# Nanobody designs against a Bacillota metal-binding protein

A tyrosine on one of the target's helices stood out at this site, offering a broad aromatic ring among charged neighbours. The target was a metal-binding protein from Bacillota, possibly a single domain of it, and the binder was a 112-residue nanobody. All structures and effects on binding here came from a prediction model, so they are plausible guesses rather than measurements.

Target sequence: MKAYLQNGNFSEIKAIDDVHCIHITQEVRDRCADNYCGFYGKNYMCPPSVGDLEYYQKLILTYQKGLIFSKIYALKNKYDHQGMVNSGLEFRDAIQKINKAAKAENRDCLFFTAGTCSICETCAILSQEPCRFPDETMPSLEASGIDVVTLSRDLGMNYNNGPNKVTYFGLVLYQD

Starting nanobody: EVQLVESGGGLVQAGGSLRLSCVASGIILELNIMAWYRQPPGNERDWVATIRKDKIVTADSVKGRFTVSRDNAKNTLYLQMNSLEPEDTATYYCWDHNRNIWGQGTLVTVSS

Here is the predicted structure of the unmutated complex.
Amino acid sequence: MKAYLQNGNFSEIKAIDDVHCIHITQEVRDRCADNYCGFYGKNYMCPPSVGDLEYYQKLILTYQKGLIFSKIYALKNKYDHQGMVNSGLEFRDAIQKINKAAKAENRDCLFFTAGTCSICETCAILSQEPCRFPDETMPSLEASGIDVVTLSRDLGMNYNNGPNKVTYFGLVLYQD
Amino acid sequence: EVQLVESGGGLVQAGGSLRLSCVASGIILELNIMAWYRQPPGNERDWVATIRKDKIVTADSVKGRFTVSRDNAKNTLYLQMNSLEPEDTATYYCWDHNRNIWGQGTLVTVSS
Repeated sequence: MKAYLQNGNFSEIKAIDDVHCIHITQEVRDRCADNYCGFYGKNYMCPPSVGDLEYYQKLILTYQKGLIFSKIYALKNKYDHQGMVNSGLEFRDAIQKINKAAKAENRDCLFFTAGTCSICETCAILSQEPCRFPDETMPSLEASGIDVVTLSRDLGMNYNNGPNKVTYFGLVLYQD
Repeated sequence: EVQLVESGGGLVQAGGSLRLSCVASGIILELNIMAWYRQPPGNERDWVATIRKDKIVTADSVKGRFTVSRDNAKNTLYLQMNSLEPEDTATYYCWDHNRNIWGQGTLVTVSS
């Protein structure tokens, strides 16, 4: 699995030898429920359609190992909104390509991204239509309730990388 | 158009068993993340179990008593419910996670 991540040029990659160290909390899910991501009820990969926290708690335990990874992007300044949008899209696109490559080789893995699905300009859920790309979407860490702040700290990763930077986190769970 | 139709509900005595069916049309169940939910009278829907490819995950409240299976030839999802308790009384729903599509539900009543 680690070899697949090398194509993403990630800033940090840490191993998770025991998936029980991944904590799912209602507090993290509630930030999405308060519409902080802007997509609550507006995207298949956001609450409520993304699924229940207990489902993710049980799903995580069906995997043996994981990798948490991050990428640091430089911004022009703290107001570089276009840089934040572009870096988020690049990060999610890199993970989506890695996921496709791993799945094409029949790897049993589950990816979590930063932010919600951005494949479509307007999610099909808003018109009550089925998802147009069901095989390409991935749940986000926050929508799944994964406490990435605690996980990254416990693994010695840098969560905050200073001024004029944004850091995105991803997670992959896998079987050998 | 996608449809999910549940059946197999009814009245059963405590300690009994039932098998629920969810027949799908317009999708291939084998390729989807499919779940069972239940809504007890006067309460919100609760997650029961999910099947994702060959992985099955089950809520603690029913673990060891309920089993999910799929018949790909019949495009049908099953929930085998054993050792039923009055607390299992609910309307049971089949859910397509990928499309956020629900069936109409089937009522299970467990009498003491």

Numbering runs sequentially along each chain and follows no antibody scheme. At the start, the binder's Trp47, Thr50 and Val57 lay against that tyrosine, Tyr55. Binder Lys55, in CDR2, formed a salt bridge with target Asp108, while CDR3 reached target Tyr44, Ser49, Val50, Pro130 and Pro134. Each design made one change to the incumbent, the best design up to that point, and was compared with it.

## 1. Phenylalanine at position 53

The first design put phenylalanine in place of Lys53, a CDR2 residue that only grazed the target's Lys103. Predicted affinity fell, and the starting nanobody remained the incumbent. The model could not place the variant with confidence. An aromatic ring may have been a poor match for this polar edge of the site.

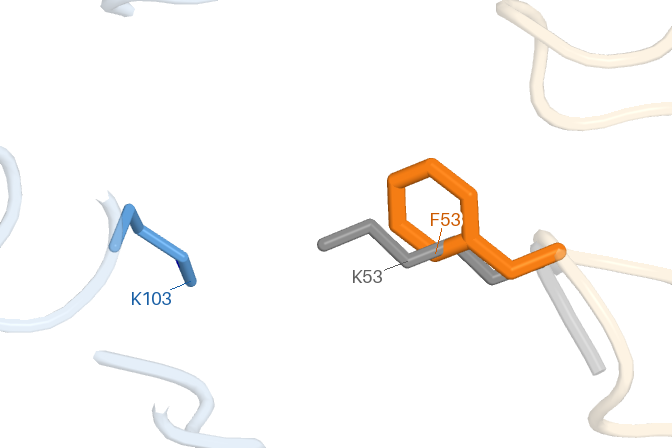
Phenylalanine (orange) in place of Lys53 (gray) is overlaid on the earlier pose near target Lys103 (blue), in the colours used for all close-ups. Here and below, any dashes link polar atoms that lie close in one sampled model; a bond that most other predictions lack is treated as absent in the text.

## 2. Glutamine at position 99

In CDR3, glutamine went in place of Arg99, which packed against target Pro130 and hydrogen-bonded through its backbone to Tyr44. Computed binding went down, and the change was dropped. No reliable pose emerged. Glutamine could in principle have made the same backbone bond, so the contacts left the loss unexplained.

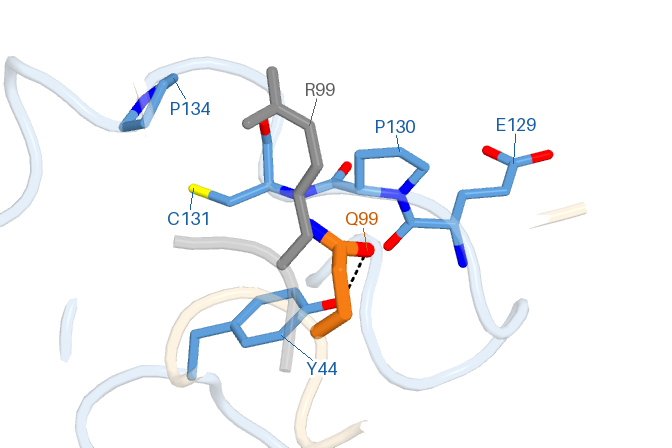
Glutamine in place of Arg99 is shown with target Tyr44, Pro130, Cys131 and Pro134.

## 3. Tryptophan at position 53

This design had tryptophan in place of Lys53, the residue at the fringe of the target's Lys103. It was predicted to bind more weakly than the starting nanobody, and its position on the target was uncertain. As with phenylalanine, a flexible, positive side chain had given way to a rigid ring, which probably suited these surroundings less well.

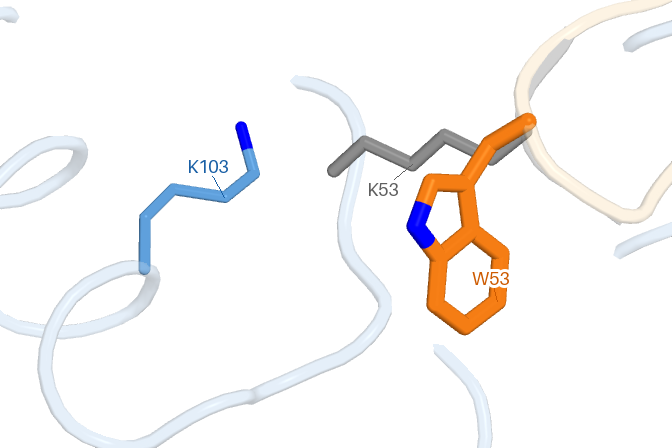
Tryptophan in place of Lys53 is overlaid on the earlier pose near target Lys103.

## 4. Lysine at position 100

Lysine was tried in place of Asn100, a CDR3 residue resting against the target's Tyr44 and Ser49. Predicted affinity rose, and this design became the incumbent.

Lys100 lay against target Met45, and the binder shifted its pose. Binder Ile33 gained contact with target Leu59, and binder Arg52 formed hydrogen bonds to target Thr62, including its backbone. The binder's Tyr37 and Trp47 left target Asp52. Lysine's long hydrocarbon stem may have suited methionine, but the gain could equally have come from the rearranged interface.

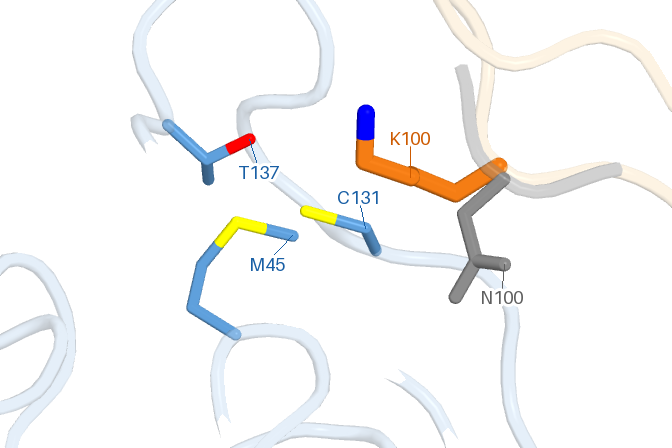
Lysine in place of Asn100 is shown with target Met45, Cys131 and Thr137, the old binder overlaid on the new pose.

## 5. Asparagine at position 52

The next change was asparagine in place of Arg52 in CDR2. Besides hydrogen-bonding to target Thr62, the arginine packed against Thr62 and Tyr63 and formed a salt bridge with Asp108. Computed binding went down sharply, and the incumbent stood. The variant had no dependable pose. Asparagine can form hydrogen bonds, but it probably lacked the reach and charge needed here.

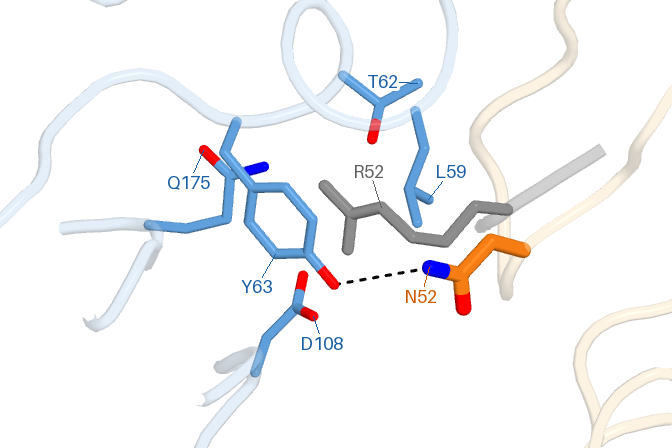
Asparagine in place of Arg52 is shown with target Thr62, Tyr63 and Asp108.

## 6. Isoleucine at position 59

Isoleucine went in place of Ala59, a CDR2 residue in only faint contact with the target's Glu54 and Lys58. The change was predicted to be very harmful and was not kept.

Ile59 packed against target Glu54. Elsewhere, binder Thr50 met target Tyr55 and binder Arg99 made a backbone hydrogen bond with target Cys131. However, binder Asp60 lost its backbone bond to Glu54, and Arg52 stopped packing against Thr62. The added bulk may have pushed this stretch of the binder off the helix.

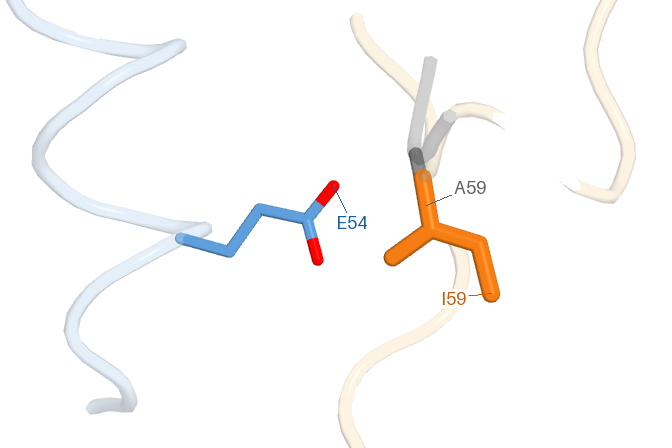
Isoleucine in place of Ala59 is shown beside target Glu54.

## 7. Glycine at position 52

Glycine in place of Arg52 removed the side chain that engaged the target's Thr62, Tyr63 and Asp108. This design was predicted to bind much more weakly than the incumbent. The model settled on no convincing complex, probably because nothing remained at this position to supply the salt bridge, hydrogen bonds or packing.

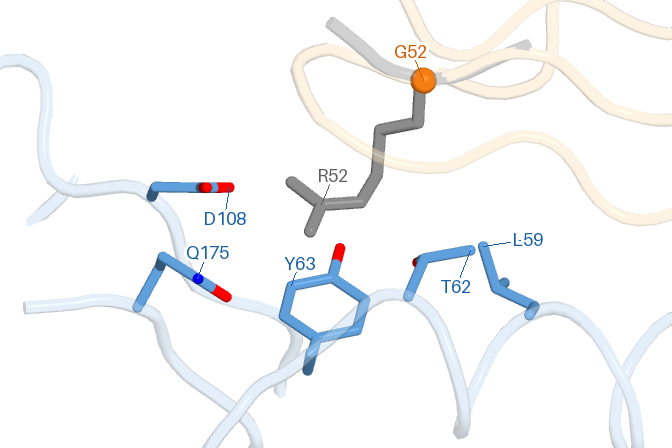
Glycine in place of Arg52 is overlaid on the earlier pose by target Thr62, Tyr63 and Asp108.

## 8. Lysine at position 57

This design carried lysine in place of Val57, a CDR2 residue packed against the target's Lys58 and Thr62. Predicted affinity fell steeply, so valine stayed. No trustworthy pose was found. The change replaced a compact nonpolar group with a long charged one, and repulsion from target Lys58 may have added to the cost.

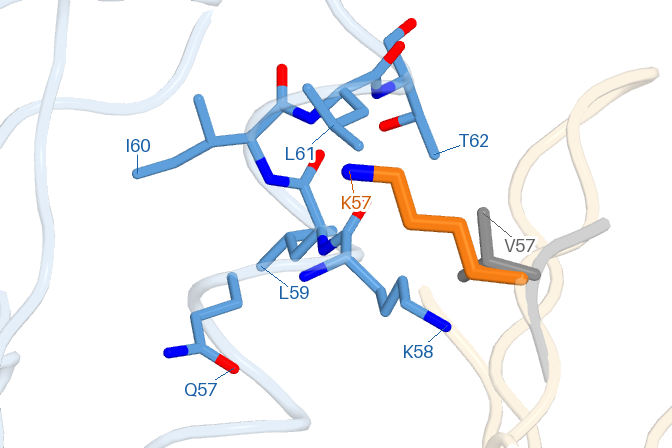
Lysine in place of Val57 is overlaid on the earlier pose along the target stretch from Gln57 to Thr62.

## 9. Leucine at position 52

Leucine was placed where Arg52 had packed against target Thr62 and Tyr63 and paired with Asp108. Computed binding dropped far below the incumbent's, and the binder's placement became uncertain. Leucine offers packing but neither charge nor side-chain hydrogen bonds, which suggested that nonpolar bulk alone was not enough.

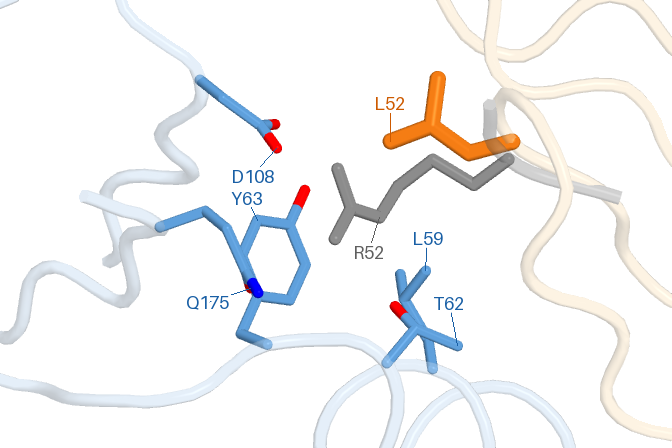
Leucine in place of Arg52 is overlaid on the earlier pose by target Thr62, Tyr63 and Asp108.

## 10. Threonine at position 57

Threonine in place of Val57 exchanged a methyl group for a hydroxyl where the binder met the target's Lys58 and Thr62. The change was predicted to be strongly harmful, and the incumbent was retained. The variant could not be positioned reliably. Since threonine closely matches valine in shape, this result and the lysine one pointed to a need for nonpolar surface.

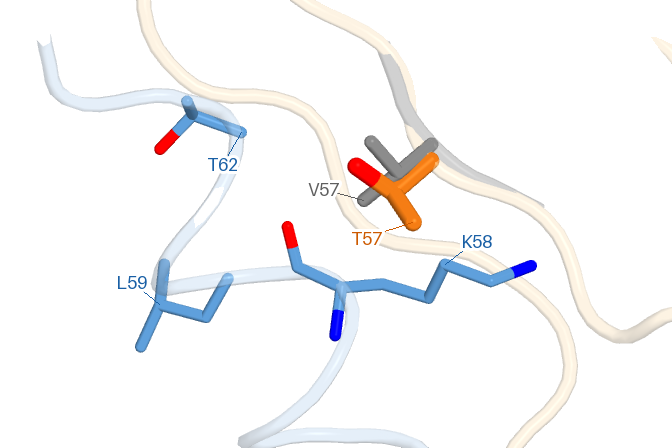
Threonine in place of Val57 is overlaid on the earlier pose by target Lys58, Leu59 and Thr62.

## 11. Arginine at position 53

Arginine went in place of Lys53, which in the incumbent's pose lay against the target's Asp108. The design was predicted to bind more tightly and took over as incumbent, carrying Lys100 with it.

Arg53 kept the packing, formed a salt bridge with Asp108 and hydrogen-bonded to target Asn106. Its broad guanidinium group probably bridged these loop residues better than lysine could. The binder's Thr50 also met target Tyr55, and its Arg99 made a backbone bond with target Cys131. Both contacts had appeared in design 6 as well, so they did not ensure a gain by themselves.

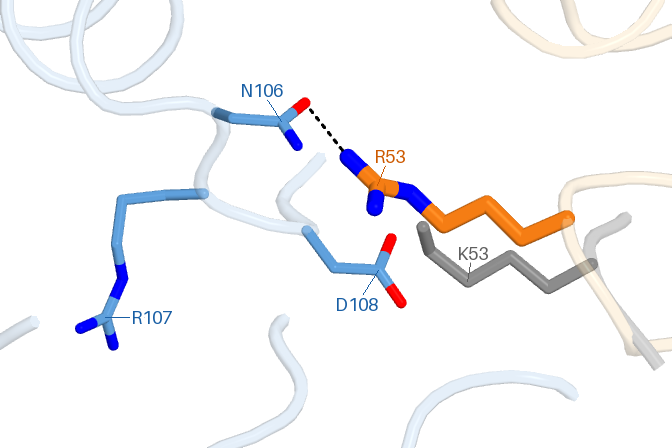
Arginine in place of Lys53 is shown with target Asn106, Arg107 and Asp108.

## 12. Glutamate at position 52

This design put glutamate in place of Arg52, which now hydrogen-bonded to target Tyr63 as well as Thr62 and still paired with Asp108. Predicted affinity fell a long way, and the change was discarded. The model gave no credible pose. Reversing the charge probably turned attraction to Asp108 into repulsion.

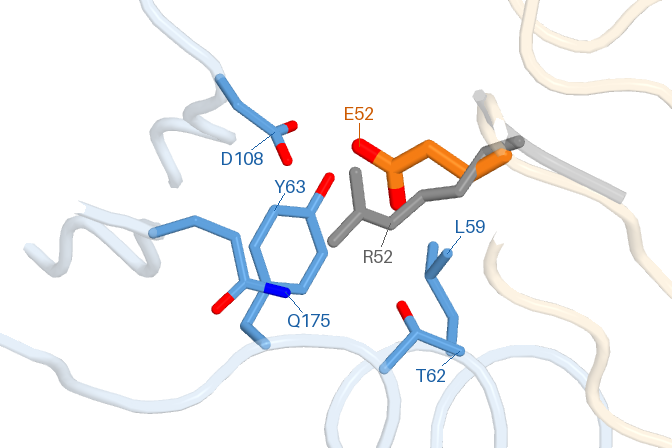
Glutamate in place of Arg52 is overlaid on the earlier pose by target Thr62, Tyr63 and Asp108.

## 13. Threonine at position 59

Threonine was tried in place of Ala59, which still only brushed the target's Glu54 and Lys58. The variant was predicted to bind far more weakly than the incumbent and had no well-defined pose. Threonine is smaller and more polar than isoleucine, yet it fared badly too, suggesting little room beyond alanine's methyl group.

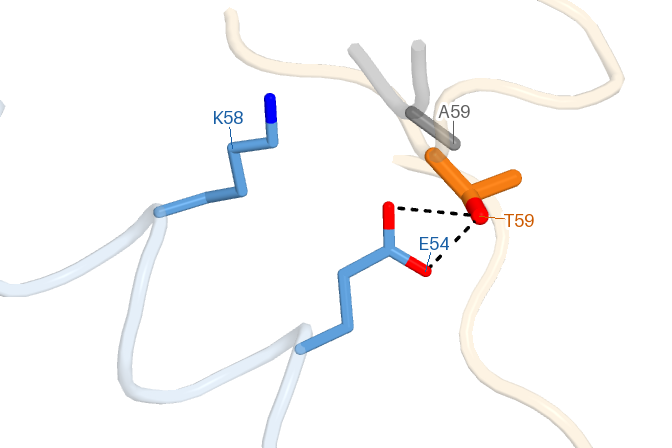
Threonine in place of Ala59 is shown with target Glu54 and Lys58.

## 14. Proline at position 52

With proline in place of Arg52, a small ring replaced the side chain reaching the target's Thr62, Tyr63 and Asp108. Computed binding went down heavily, and arginine was kept. The complex could not be modelled with confidence. Proline offered none of arginine's polar interactions and may also have distorted CDR2.

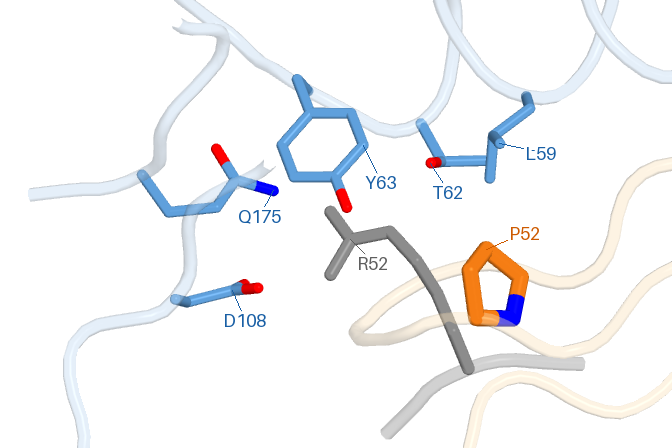
Proline in place of Arg52 is overlaid on the earlier pose by target Thr62, Tyr63 and Asp108.

## 15. Glycine at position 99

Glycine went in place of Arg99, which by now packed against target Pro134 and shared a backbone-to-backbone hydrogen bond with Cys131. The change was predicted to be very harmful, leaving the incumbent as it was. No reliable pose resulted. Losing the side chain probably cost the packing and loosened the backbone that made the bond.

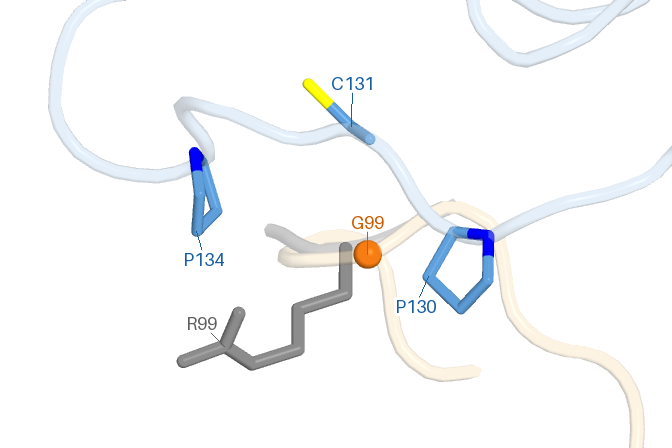
Glycine in place of Arg99 is overlaid on the earlier pose by target Pro130, Cys131 and Pro134.

## 16. Tyrosine at position 59

Tyrosine in place of Ala59 introduced a large ring where the binder had skimmed the target's Glu54 and Lys58. Predicted affinity fell sharply, so alanine stayed. The model was unsure where the variant sat. Crowding against the helix was a likely cause, as with isoleucine and threonine.

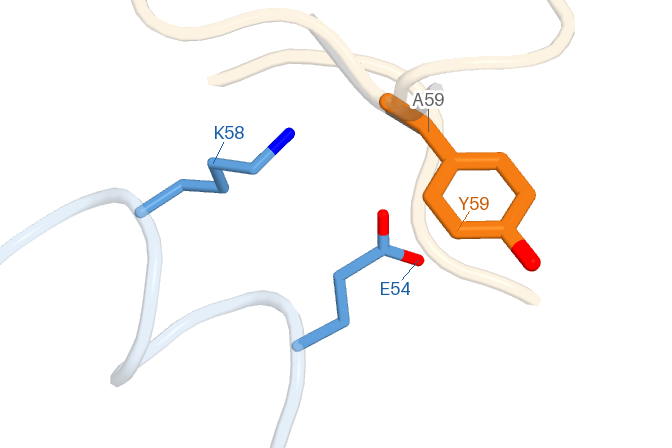
Tyrosine in place of Ala59 is overlaid on the earlier pose by target Glu54 and Lys58.

## 17. Threonine at position 99

This design had threonine in place of Arg99, the residue against target Pro134 whose backbone bonded to Cys131. Computed binding went up, and the design became the incumbent.

Thr99 preserved both contacts, and the neighbouring binder residue Asn98 also came to rest on Pro134. A short, branched side chain may have steadied the loop in a way that neither glycine nor the flexible glutamine could, although glutamine had been tried before the pose shifted.

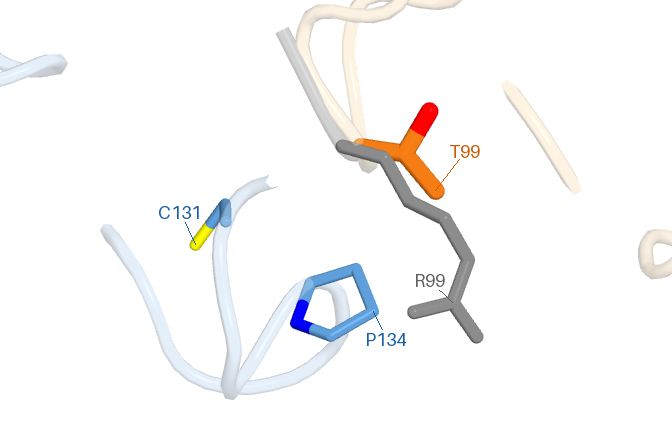
Threonine in place of Arg99 is shown with target Cys131 and Pro134.

## The resulting nanobody

Design 17 was the best overall, combining Lys100, Arg53 and Thr99. It was predicted to bind much more tightly than the starting nanobody, though the modelled interface was only moderately confident.

Final sequence: EVQLVESGGGLVQAGGSLRLSCVASGIILELNIMAWYRQPPGNERDWVATIRRDKIVTADSVKGRFTVSRDNAKNTLYLQMNSLEPEDTATYYCWDHNTKIWGQGTLVTVSS

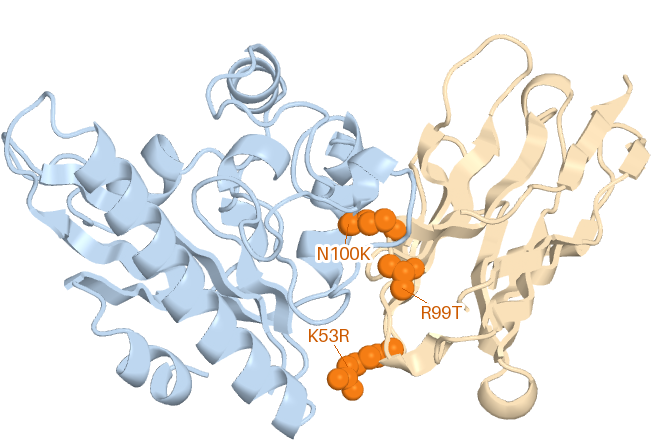
The final complex is shown with the target in pale blue, the binder in pale orange and the side chains that differ from the start as orange spheres.

## What the predictions favored

At the target's Thr62, Tyr63, Asn106 and Asp108, the predictions favored long, positive hydrogen-bond donors. Binder Arg52 tolerated none of the replacements tried. At position 53, arginine improved on lysine, whereas aromatic rings did worse in the starting pose.

Along the target helix bearing Glu54, Tyr55 and Lys58, they favored a close fit, with nonpolar valine at binder position 57 and small alanine at 59. Binder Trp47, Thr50, Trp95 and His97 covered target Tyr55, and binder Asp60 paired with target Lys58, but these positions were never varied.

In CDR3, they favored threonine at 99, against target Cys131 and Pro134, and lysine at 100, against target Tyr44 and Met45. The changes to avoid were loss of arginine at 52, aromatic rings at 53, polar or charged groups at 57, extra bulk at 59, and glycine or, on earlier evidence, glutamine at 99.